# Side-chain changes in a nanobody against a Curtobacterium MarR-type protein

Our target is an HTH marR-type domain-containing protein from Curtobacterium, possibly just one domain of it: MAAAWSKRLFGDSHFLHVANAISVGAEELDALELRDALQLSQSAVRRVLIDLEAVSLLERLERPSRTARQRYRRAAHPFWAATAALYGTAAERDE

Our binder is a nanobody, which starts out like this: QVQLQESGGGLVQPGGSLRLSCAASGLISSNNLMSWYRQAPGKERELVATTLSIGGFIQYADSVKGRFTISRDNAKNTVSLQMNSLKPEDTAVYYCNLLSFSSSRIEQYWGQGTQVTVSS

Folding the sequences together gives this model.
């Protein structure tokens, strides 16, 4: 379903799920929140976050302490609305 | 190495029309998001219109809905923006943006911009 579309479009079966969760969620987030919400492995979530950060679609926020989890902010970009629309279309269509 | 080249800008009277084009050269993933942004003097760059290469996704800024139409020609790797019923408020440098997706990379490219001036 969405995983197959995600694989075809982005080369990663989890990309669309993670990106959609970011697009519809809070502006600030961390990997643990996404992992728990999506029931994915840490590595699956991290791969997507790394890709998004590399093109500045996510910004790393300053950690308040060395033991604090790394938090991110969703950057303003039409990519997020496009992702949410693709996810909704993939979820509605019979795969 | 992708390069984006905008064209079609110019001076036009209020109520007039212009058509912008953005041609992408180089190797481009067939999976991409192409967008038009604009920036007026002293203002922040803002999204105008965007289109995804697949799925039929198109989005417009509220200020241009019904007046502007984005379209793409995948065979020529070109995106166009038809601008009708132009207003002085549409005066800005218009930029093309490409977000390209591949199996392990996301890449972003910007054009150099083209000036649109709407004045009586």
């Amino acid at each position: 379903m969405a995983a197959a579309w995600s694989k075809r479009l982005f080369g990663d079966s989890h990309f669309l799920h993670v990106a959609n969760a970011i697009s519809v969620g809070a502006e600030e987030l961390d990997a643990l929140e996404l992992r728990d919400a999506l029931q994915l492995s840490q590595s699956a979530v991290r791969r997507v976050l790394i890709d998004l950060e590399a093109v500045s679609l996510l910004e790393r926020l300053e950690r308040p302490s060395r033991t604090a989890r790394q938090r991110y902010r969703r950057a303003a970009h039409p990519f997020w609305a496009a992702t949410a629309a693709l996810y909704g279309t993939a979820a509605e269509r019979d795969e | 190495q992708v390069q984006l080249q905008e064209s079609g800008g110019g001076l036009v009277q209020p109520g007039g029309s212009l058509r912008l084009s953005c041609a992408a050269s180089g190797l481009i993933s067939s999976n991409n998001l192409m967008s038009w942004y604009r920036q007026a003097p002293g203002k922040e760059r803002e999204l105008v219109a965007t289109t995804l290469s697949i799925g039929g996704f198109i989005q417009y800024a509220d200020s241009v809905k019904g007046r502007f139409t984005i379209s793409r020609d995948n065979a020529k790797n070109t995106v166009s923006l038809q601008m009708n019923s132009l207003k002085p408020e549409d005066t800005a440098v218009y930029y093309c943006n490409l977000l390209s997706f591949s199996s392990s990379r996301i890449e972003q490219y910007w054009g150099q911009g083209t000036q649109v001036t709407v004045s009586s």

The site is mostly helical and hydrophobic. The binder's CDR1 meets target Leu9, Pro78 and Phe79, and its CDR2 lies along the helix carrying Ala81, Ala82, Ala85 and Leu86. CDR3 reaches target Phe10, Phe15, Asp51, Val55, His77 and Phe79, while framework residues Tyr37 and Leu47 rest against target Pro78. Numbering runs sequentially along each chain and follows no antibody scheme.

Every structure and outcome here is computed, with the predicted interface as the basis for judgment, and nothing is measured. A script picks the changes and applies them to the best design so far, which we call the baseline.

1. We begin with binder Gly55 to Val and Ile106 to Trp. Gly55 has no stable contact, while Ile106 touches target Phe15, Asp51 and Val55. The model suggests that the pair leaves affinity higher than before, so both changes enter the baseline. The new valine reaches target Leu86 and Thr89, and the tryptophan adds Phe10 and Phe79 to the isoleucine's partners. Both probably bury more hydrophobic surface, but we cannot divide the credit.

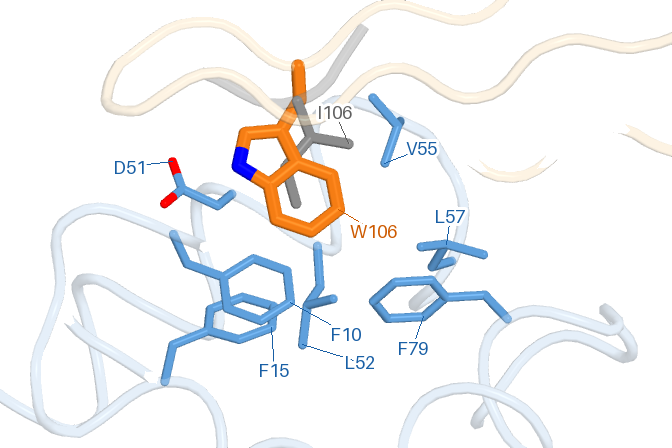
Binder Ile106 to Trp among target Phe10, Phe15, Asp51, Val55 and Phe79, with the old side chain gray, the new one orange and target residues blue. Dashes in these pictures mark polar contacts in a single prediction; a bond that most other predictions lack is treated as absent in the text.

2. Next come binder Thr50 to Ile and Phe57 to Met. Thr50 sits against target Pro78, and Phe57 covers Ala81, Ala82 and Ala85. For binding, the pair is predicted to be very harmful. The variant cannot be placed reliably on the target, so we have no new contacts to read. Crowding at the proline or loss of the flat ring could be responsible.

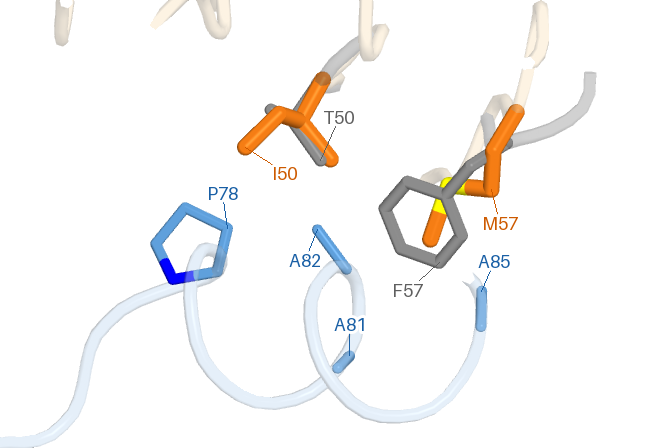
Binder Thr50 to Ile and Phe57 to Met, overlaid on the baseline pose beside target Pro78, Ala81, Ala82 and Ala85.

3. In the binder's CDR2, Leu52, which touches target Leu86, goes to Phe. Relative to the baseline, this variant is expected to bind about equally well, and it is not kept. The ring touches target Ala82 as well as Leu86, but binder Ile54 loses its hold on Leu86, so gain and loss may cancel.

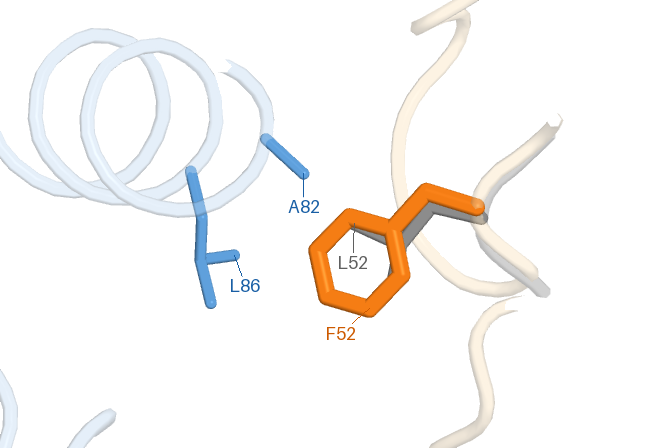
Binder Leu52 to Phe beside target Ala82 and Leu86.

4. Now take binder Val55 to Ala, shortening a side chain that rests on target Leu86 and Thr89. The model leaves affinity about where it was, and the valine stays. Alanine only grazes Leu86, which suggests that the valine's contacts contribute little here.

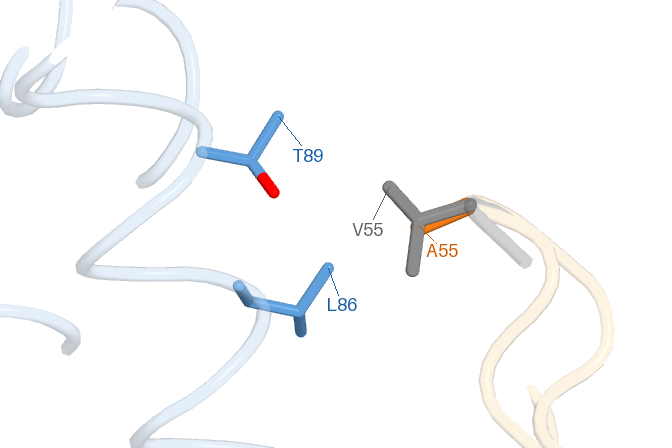
Binder Val55 to Ala beside target Leu86 and Thr89.

5. Binder Phe57 to Glu replaces the ring lying over target Ala81, Ala82 and Ala85. The computed effect on binding is severely harmful, and no dependable pose emerges. Alanines offer a carboxylate no side-chain partner, so burying the charge there is probably costly, on top of losing the ring.

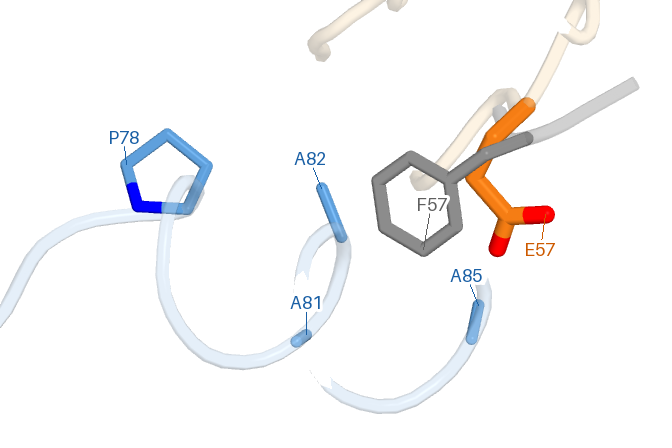
Binder Phe57 to Glu near target Pro78, Ala81, Ala82 and Ala85.

6. In CDR1 we have binder Ser35 to Asn, where the serine just brushes target Pro78. This makes a roughly equivalent binder in the prediction, so the baseline stands. Asparagine lightly touches target His77 and Pro78, while binder Phe101 loses contact with Phe79. A small, neutral, polar side chain seems to be tolerated here.

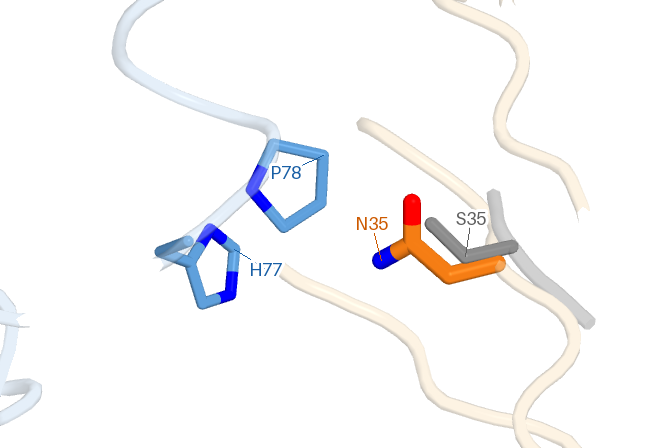
Binder Ser35 to Asn beside target His77 and Pro78.

7. This variant combines binder Ser35 to Phe, at the edge of target Pro78, with Phe57 to Thr, over the target's alanine patch. The model suggests that affinity ends up far lower, and it finds no trustworthy arrangement of the complex. Phenylalanine may be too bulky at 35, or threonine too small to cover the patch; the pair does not tell us which.

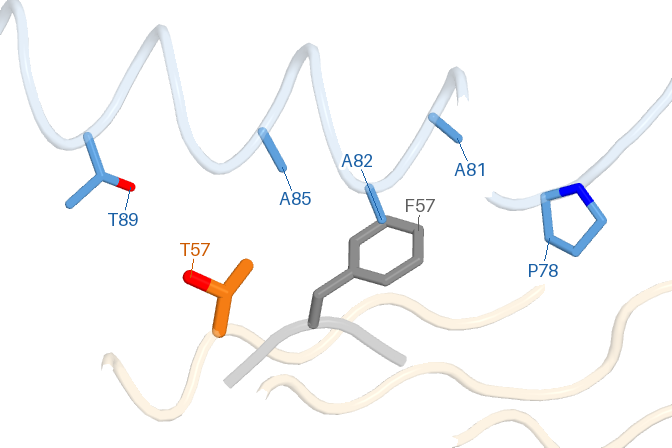
Binder Phe57 to Thr near target Ala81, Ala82 and Ala85.

8. Consider binder Thr50 to Val with Leu52 to Asn. The old residues touch target Pro78 and Leu86, respectively. For predicted binding, the combination is very damaging, and the pose is left uncertain. Valine keeps threonine's shape but drops its hydroxyl, while asparagine brings a polar amide toward a leucine. Either could matter.

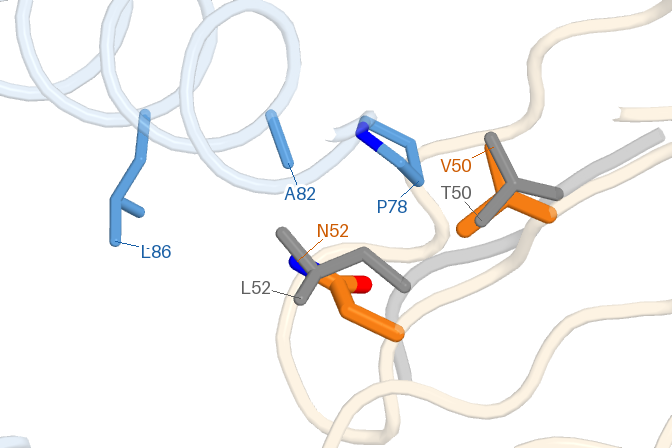
Binder Thr50 to Val and Leu52 to Asn near target Pro78, Ala82 and Leu86.

9. Binder Leu33 to Trp enlarges a CDR1 residue nestled against target Pro78 and Phe79. Relative to the baseline, we get a much poorer predicted binder, with no reliable placement. The likely reason is that leucine already fills this space and an indole cannot fit.

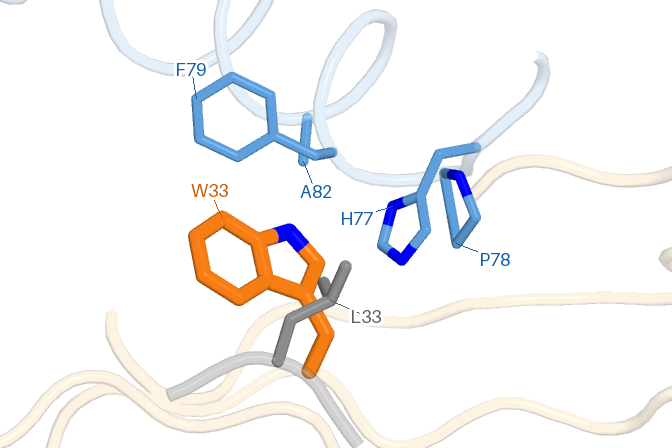
Binder Leu33 to Trp near target His77, Pro78, Phe79 and Ala82.

10. In CDR3, binder Phe101 to Ile swaps a ring that touches target Phe10 and Phe79 for a branched chain. The model puts affinity lower than before. The new contacts are too uncertain to describe, but isoleucine plausibly lacks the reach and flat face that suit these aromatic neighbors.

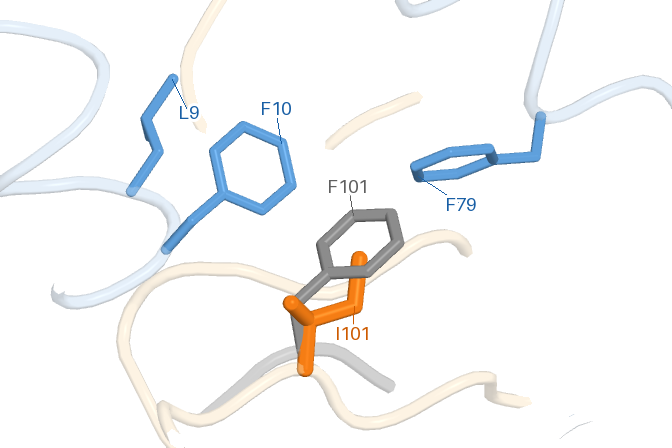
Binder Phe101 to Ile near target Leu9, Phe10 and Phe79.

11. Back in CDR1, we have binder Asn31 to Tyr. The asparagine forms a hydrogen bond to the backbone of target Leu9. For binding, the change is predicted to be highly beneficial, and Tyr31 joins the baseline. The hydrogen bond goes, and the ring settles against target Phe10 and Leu86. Other contacts shift too, with binder Leu99 gaining target Leu57 and His77, and binder Leu52 leaving Leu86. Burying a ring among hydrophobic residues apparently outweighs a bond that water could also supply.

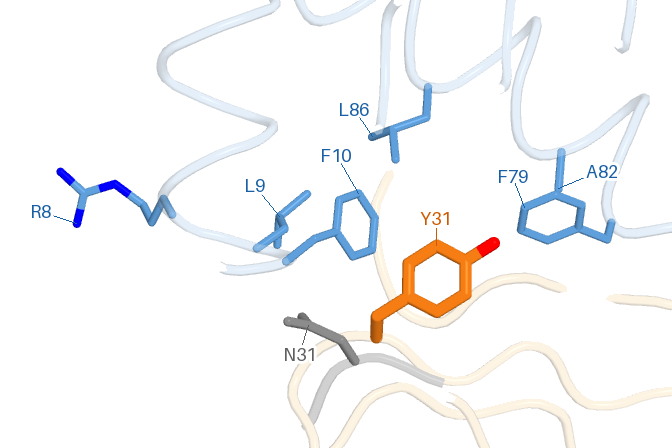
Binder Asn31 to Tyr among target Leu9, Phe10, Phe79 and Leu86.

12. Here binder Ser30 to Tyr comes with Phe57 to Trp. Ser30 skims target Leu9, and Phe57 covers the alanine patch. The result is expected to be a far poorer binder than the baseline. Tyr30 leans on Leu9 and Trp57 still covers the alanines, but binder Val55 loses target Leu86, and binder Leu99 loses Leu57 and His77. The added bulk may shift how the nanobody sits, though neither change can be blamed alone.

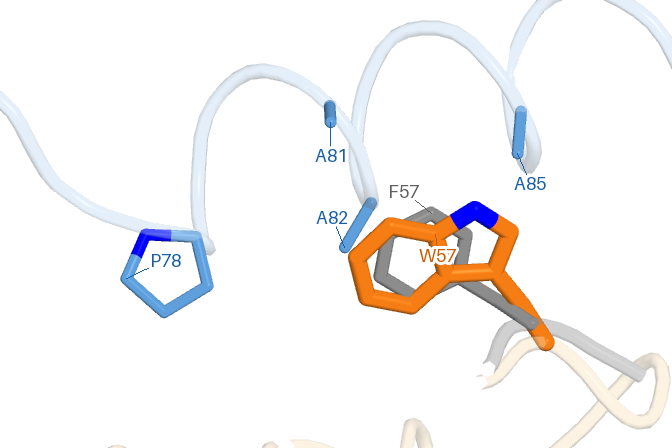
Binder Phe57 to Trp near target Pro78, Ala81, Ala82 and Ala85.

13. Binder Gln108 to Val alters a CDR3 residue that hydrogen-bonds to target His77 and to the backbone of target Val55. The model suggests that affinity rises, and Val108 is carried forward. It lies against target Val55, while binder Leu99 gives up Leu57 and His77. A compact hydrophobic group may cost less to immobilize and strip of water than a flexible amide.

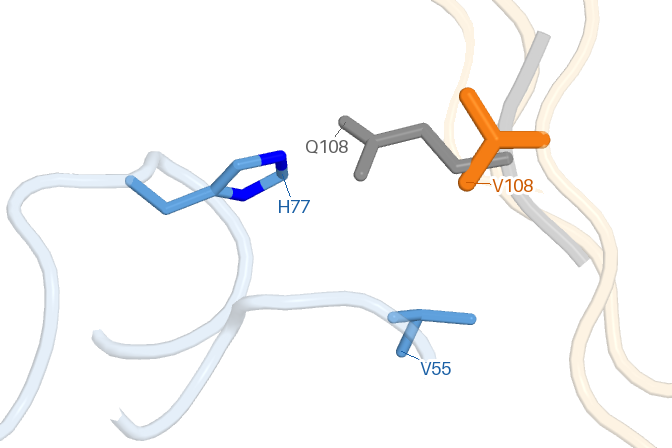
Binder Gln108 to Val beside target Val55 and His77.

14. Now the binder's own Val55, which touches target Leu86 and Thr89, goes to Leu. For computed binding, this is very harmful. Leucine keeps the same partners, but binder Ile54 loses target Leu9 and Leu86, and binder Leu33 loses Pro78, despite some gains elsewhere. Since alanine is tolerated in an earlier baseline, the trouble is probably the extra length displacing neighbors.

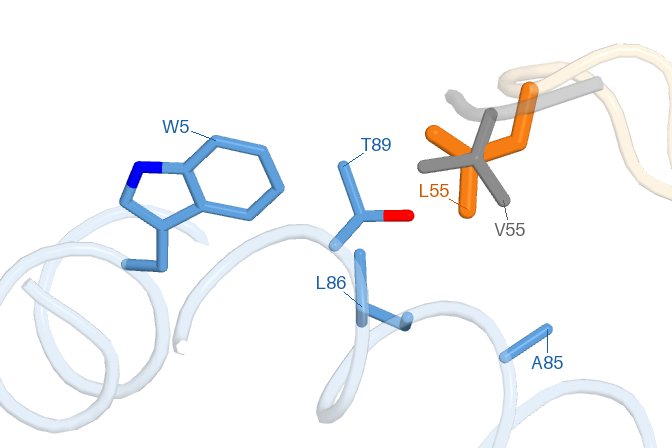
Binder Val55 to Leu near target Trp5, Ala85, Leu86 and Thr89.

15. This variant pairs binder Ser30 to Asn with Tyr31 to Arg. Ser30 hardly reaches target Leu9, while Tyr31 in this baseline touches Phe10, Phe79 and Leu86. The pair makes a much weaker binder in the prediction. Asn30 has no lasting contact, and Arg31 lies on target Leu9, hydrogen-bonding to the backbone of Arg8 and Leu9. Those bonds probably cannot replace the ring's packing, although the arginine is not tested alone.

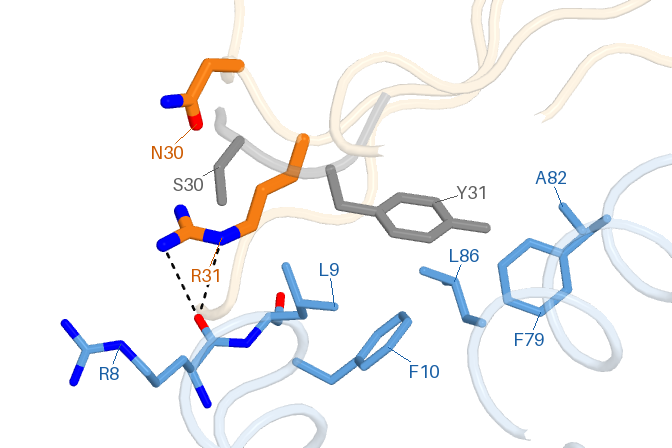
Binder Ser30 to Asn and Tyr31 to Arg near target Arg8, Leu9, Phe10, Phe79 and Leu86.

16. Binder Glu107 to Gly removes a charged CDR3 side chain with no consistent target contact. Modelled affinity stays about where it was, and the baseline is unchanged. Glycine makes no stable contact either, although neighboring Trp106 picks up target Asp51. This position probably faces solvent.

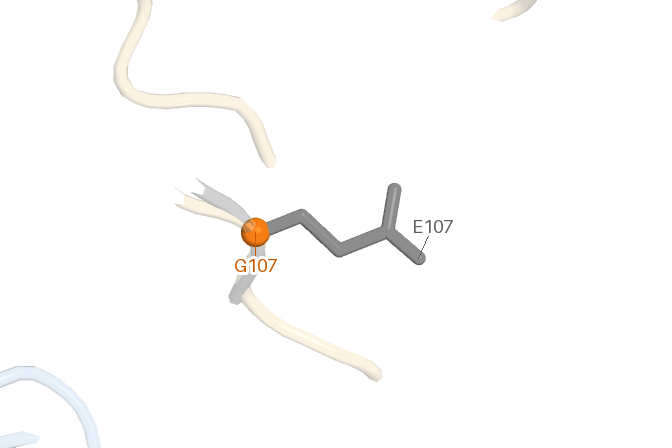
Binder Glu107 to Gly, with no target residue near enough to draw.

17. Binder Tyr31 to Met replaces the ring lying against target Phe10, Phe79 and Leu86. The predicted effect on binding is strongly harmful. Of those partners, methionine keeps only Phe10, and new contacts made by binder Phe101 and Trp106 do not compensate. Being hydrophobic seems insufficient here without the breadth of a ring.

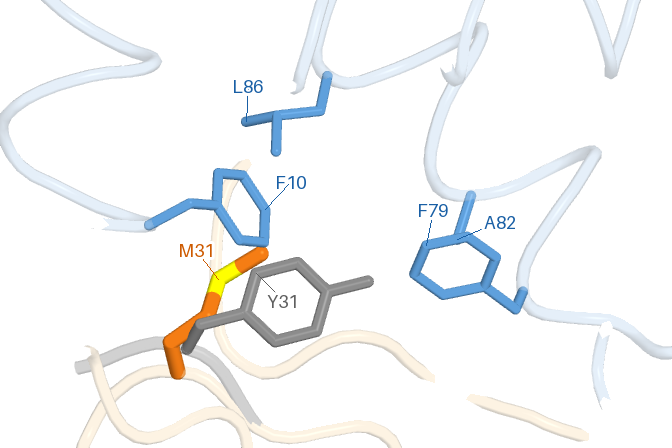
Binder Tyr31 to Met among target Phe10, Phe79, Ala82 and Leu86.

18. Binder Ser35 to Asp puts an acid where the serine grazes target Pro78. Relative to the baseline, this is a far poorer predicted binder, and its pose is unresolved. The similarly sized asparagine is tolerated in an earlier baseline, so a partly buried charge is the likely cause.

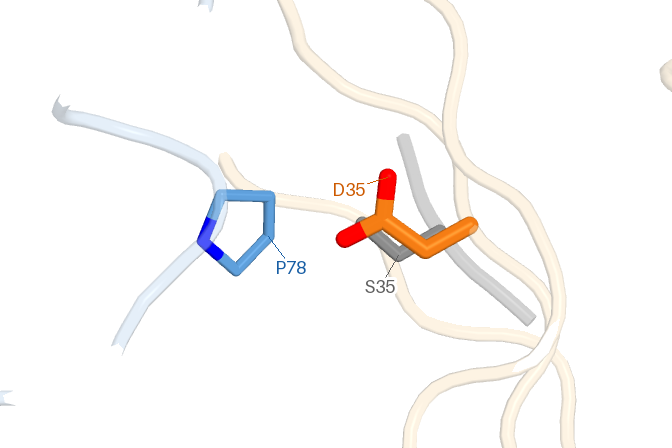
Binder Ser35 to Asp beside target Pro78.

The best design overall carries Asn31 to Tyr, Gly55 to Val, Ile106 to Trp and Gln108 to Val. Its interface is modelled with confidence, and it is predicted to bind far better than the starting nanobody.

Here is its sequence: QVQLQESGGGLVQPGGSLRLSCAASGLISSYNLMSWYRQAPGKERELVATTLSIVGFIQYADSVKGRFTISRDNAKNTVSLQMNSLKPEDTAVYYCNLLSFSSSRWEVYWGQGTQVTVSS

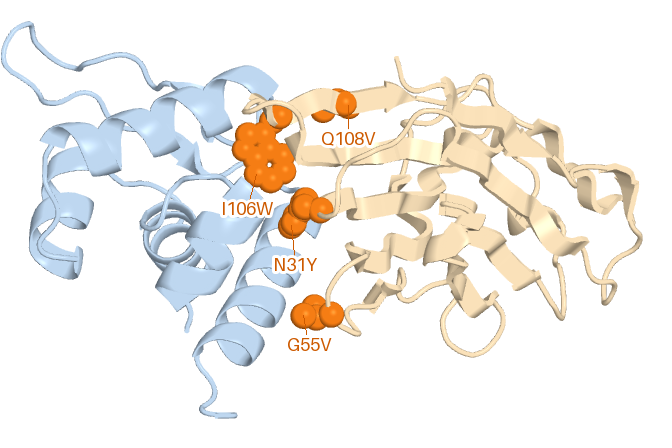
The whole final complex, with the target pale blue, the binder pale orange and side chains that differ from the start as orange spheres.

So what does this target want? The predictions favor hydrophobic side chains that closely fit the available space. The clearest case is binder position 31, where a tyrosine ring spans target Phe10, Phe79 and Leu86. In CDR3 they favor an aromatic Phe101 against target Phe10 and a compact Val108 against target Val55. They also appear to favor Trp106 across target Phe10, Phe15, Val55 and Phe79, though that change is never tested alone.

Around target Pro78 and along its helix, the predictions favor keeping binder Leu33 and, less certainly, Thr50, with Phe57 over the alanine patch. Every variant that replaces Phe57 fares far worse, although most carry a second change. Binder position 55 is best kept to valine or alanine, and position 35 small and neutral.

What the predictions disfavor is extra bulk at binder positions 33 and 55, negative charge at 35 and 57, and loss of the rings at 31 and 101. At both 31 and 108, they prefer well-fitted packing to the hydrogen bonds it replaces.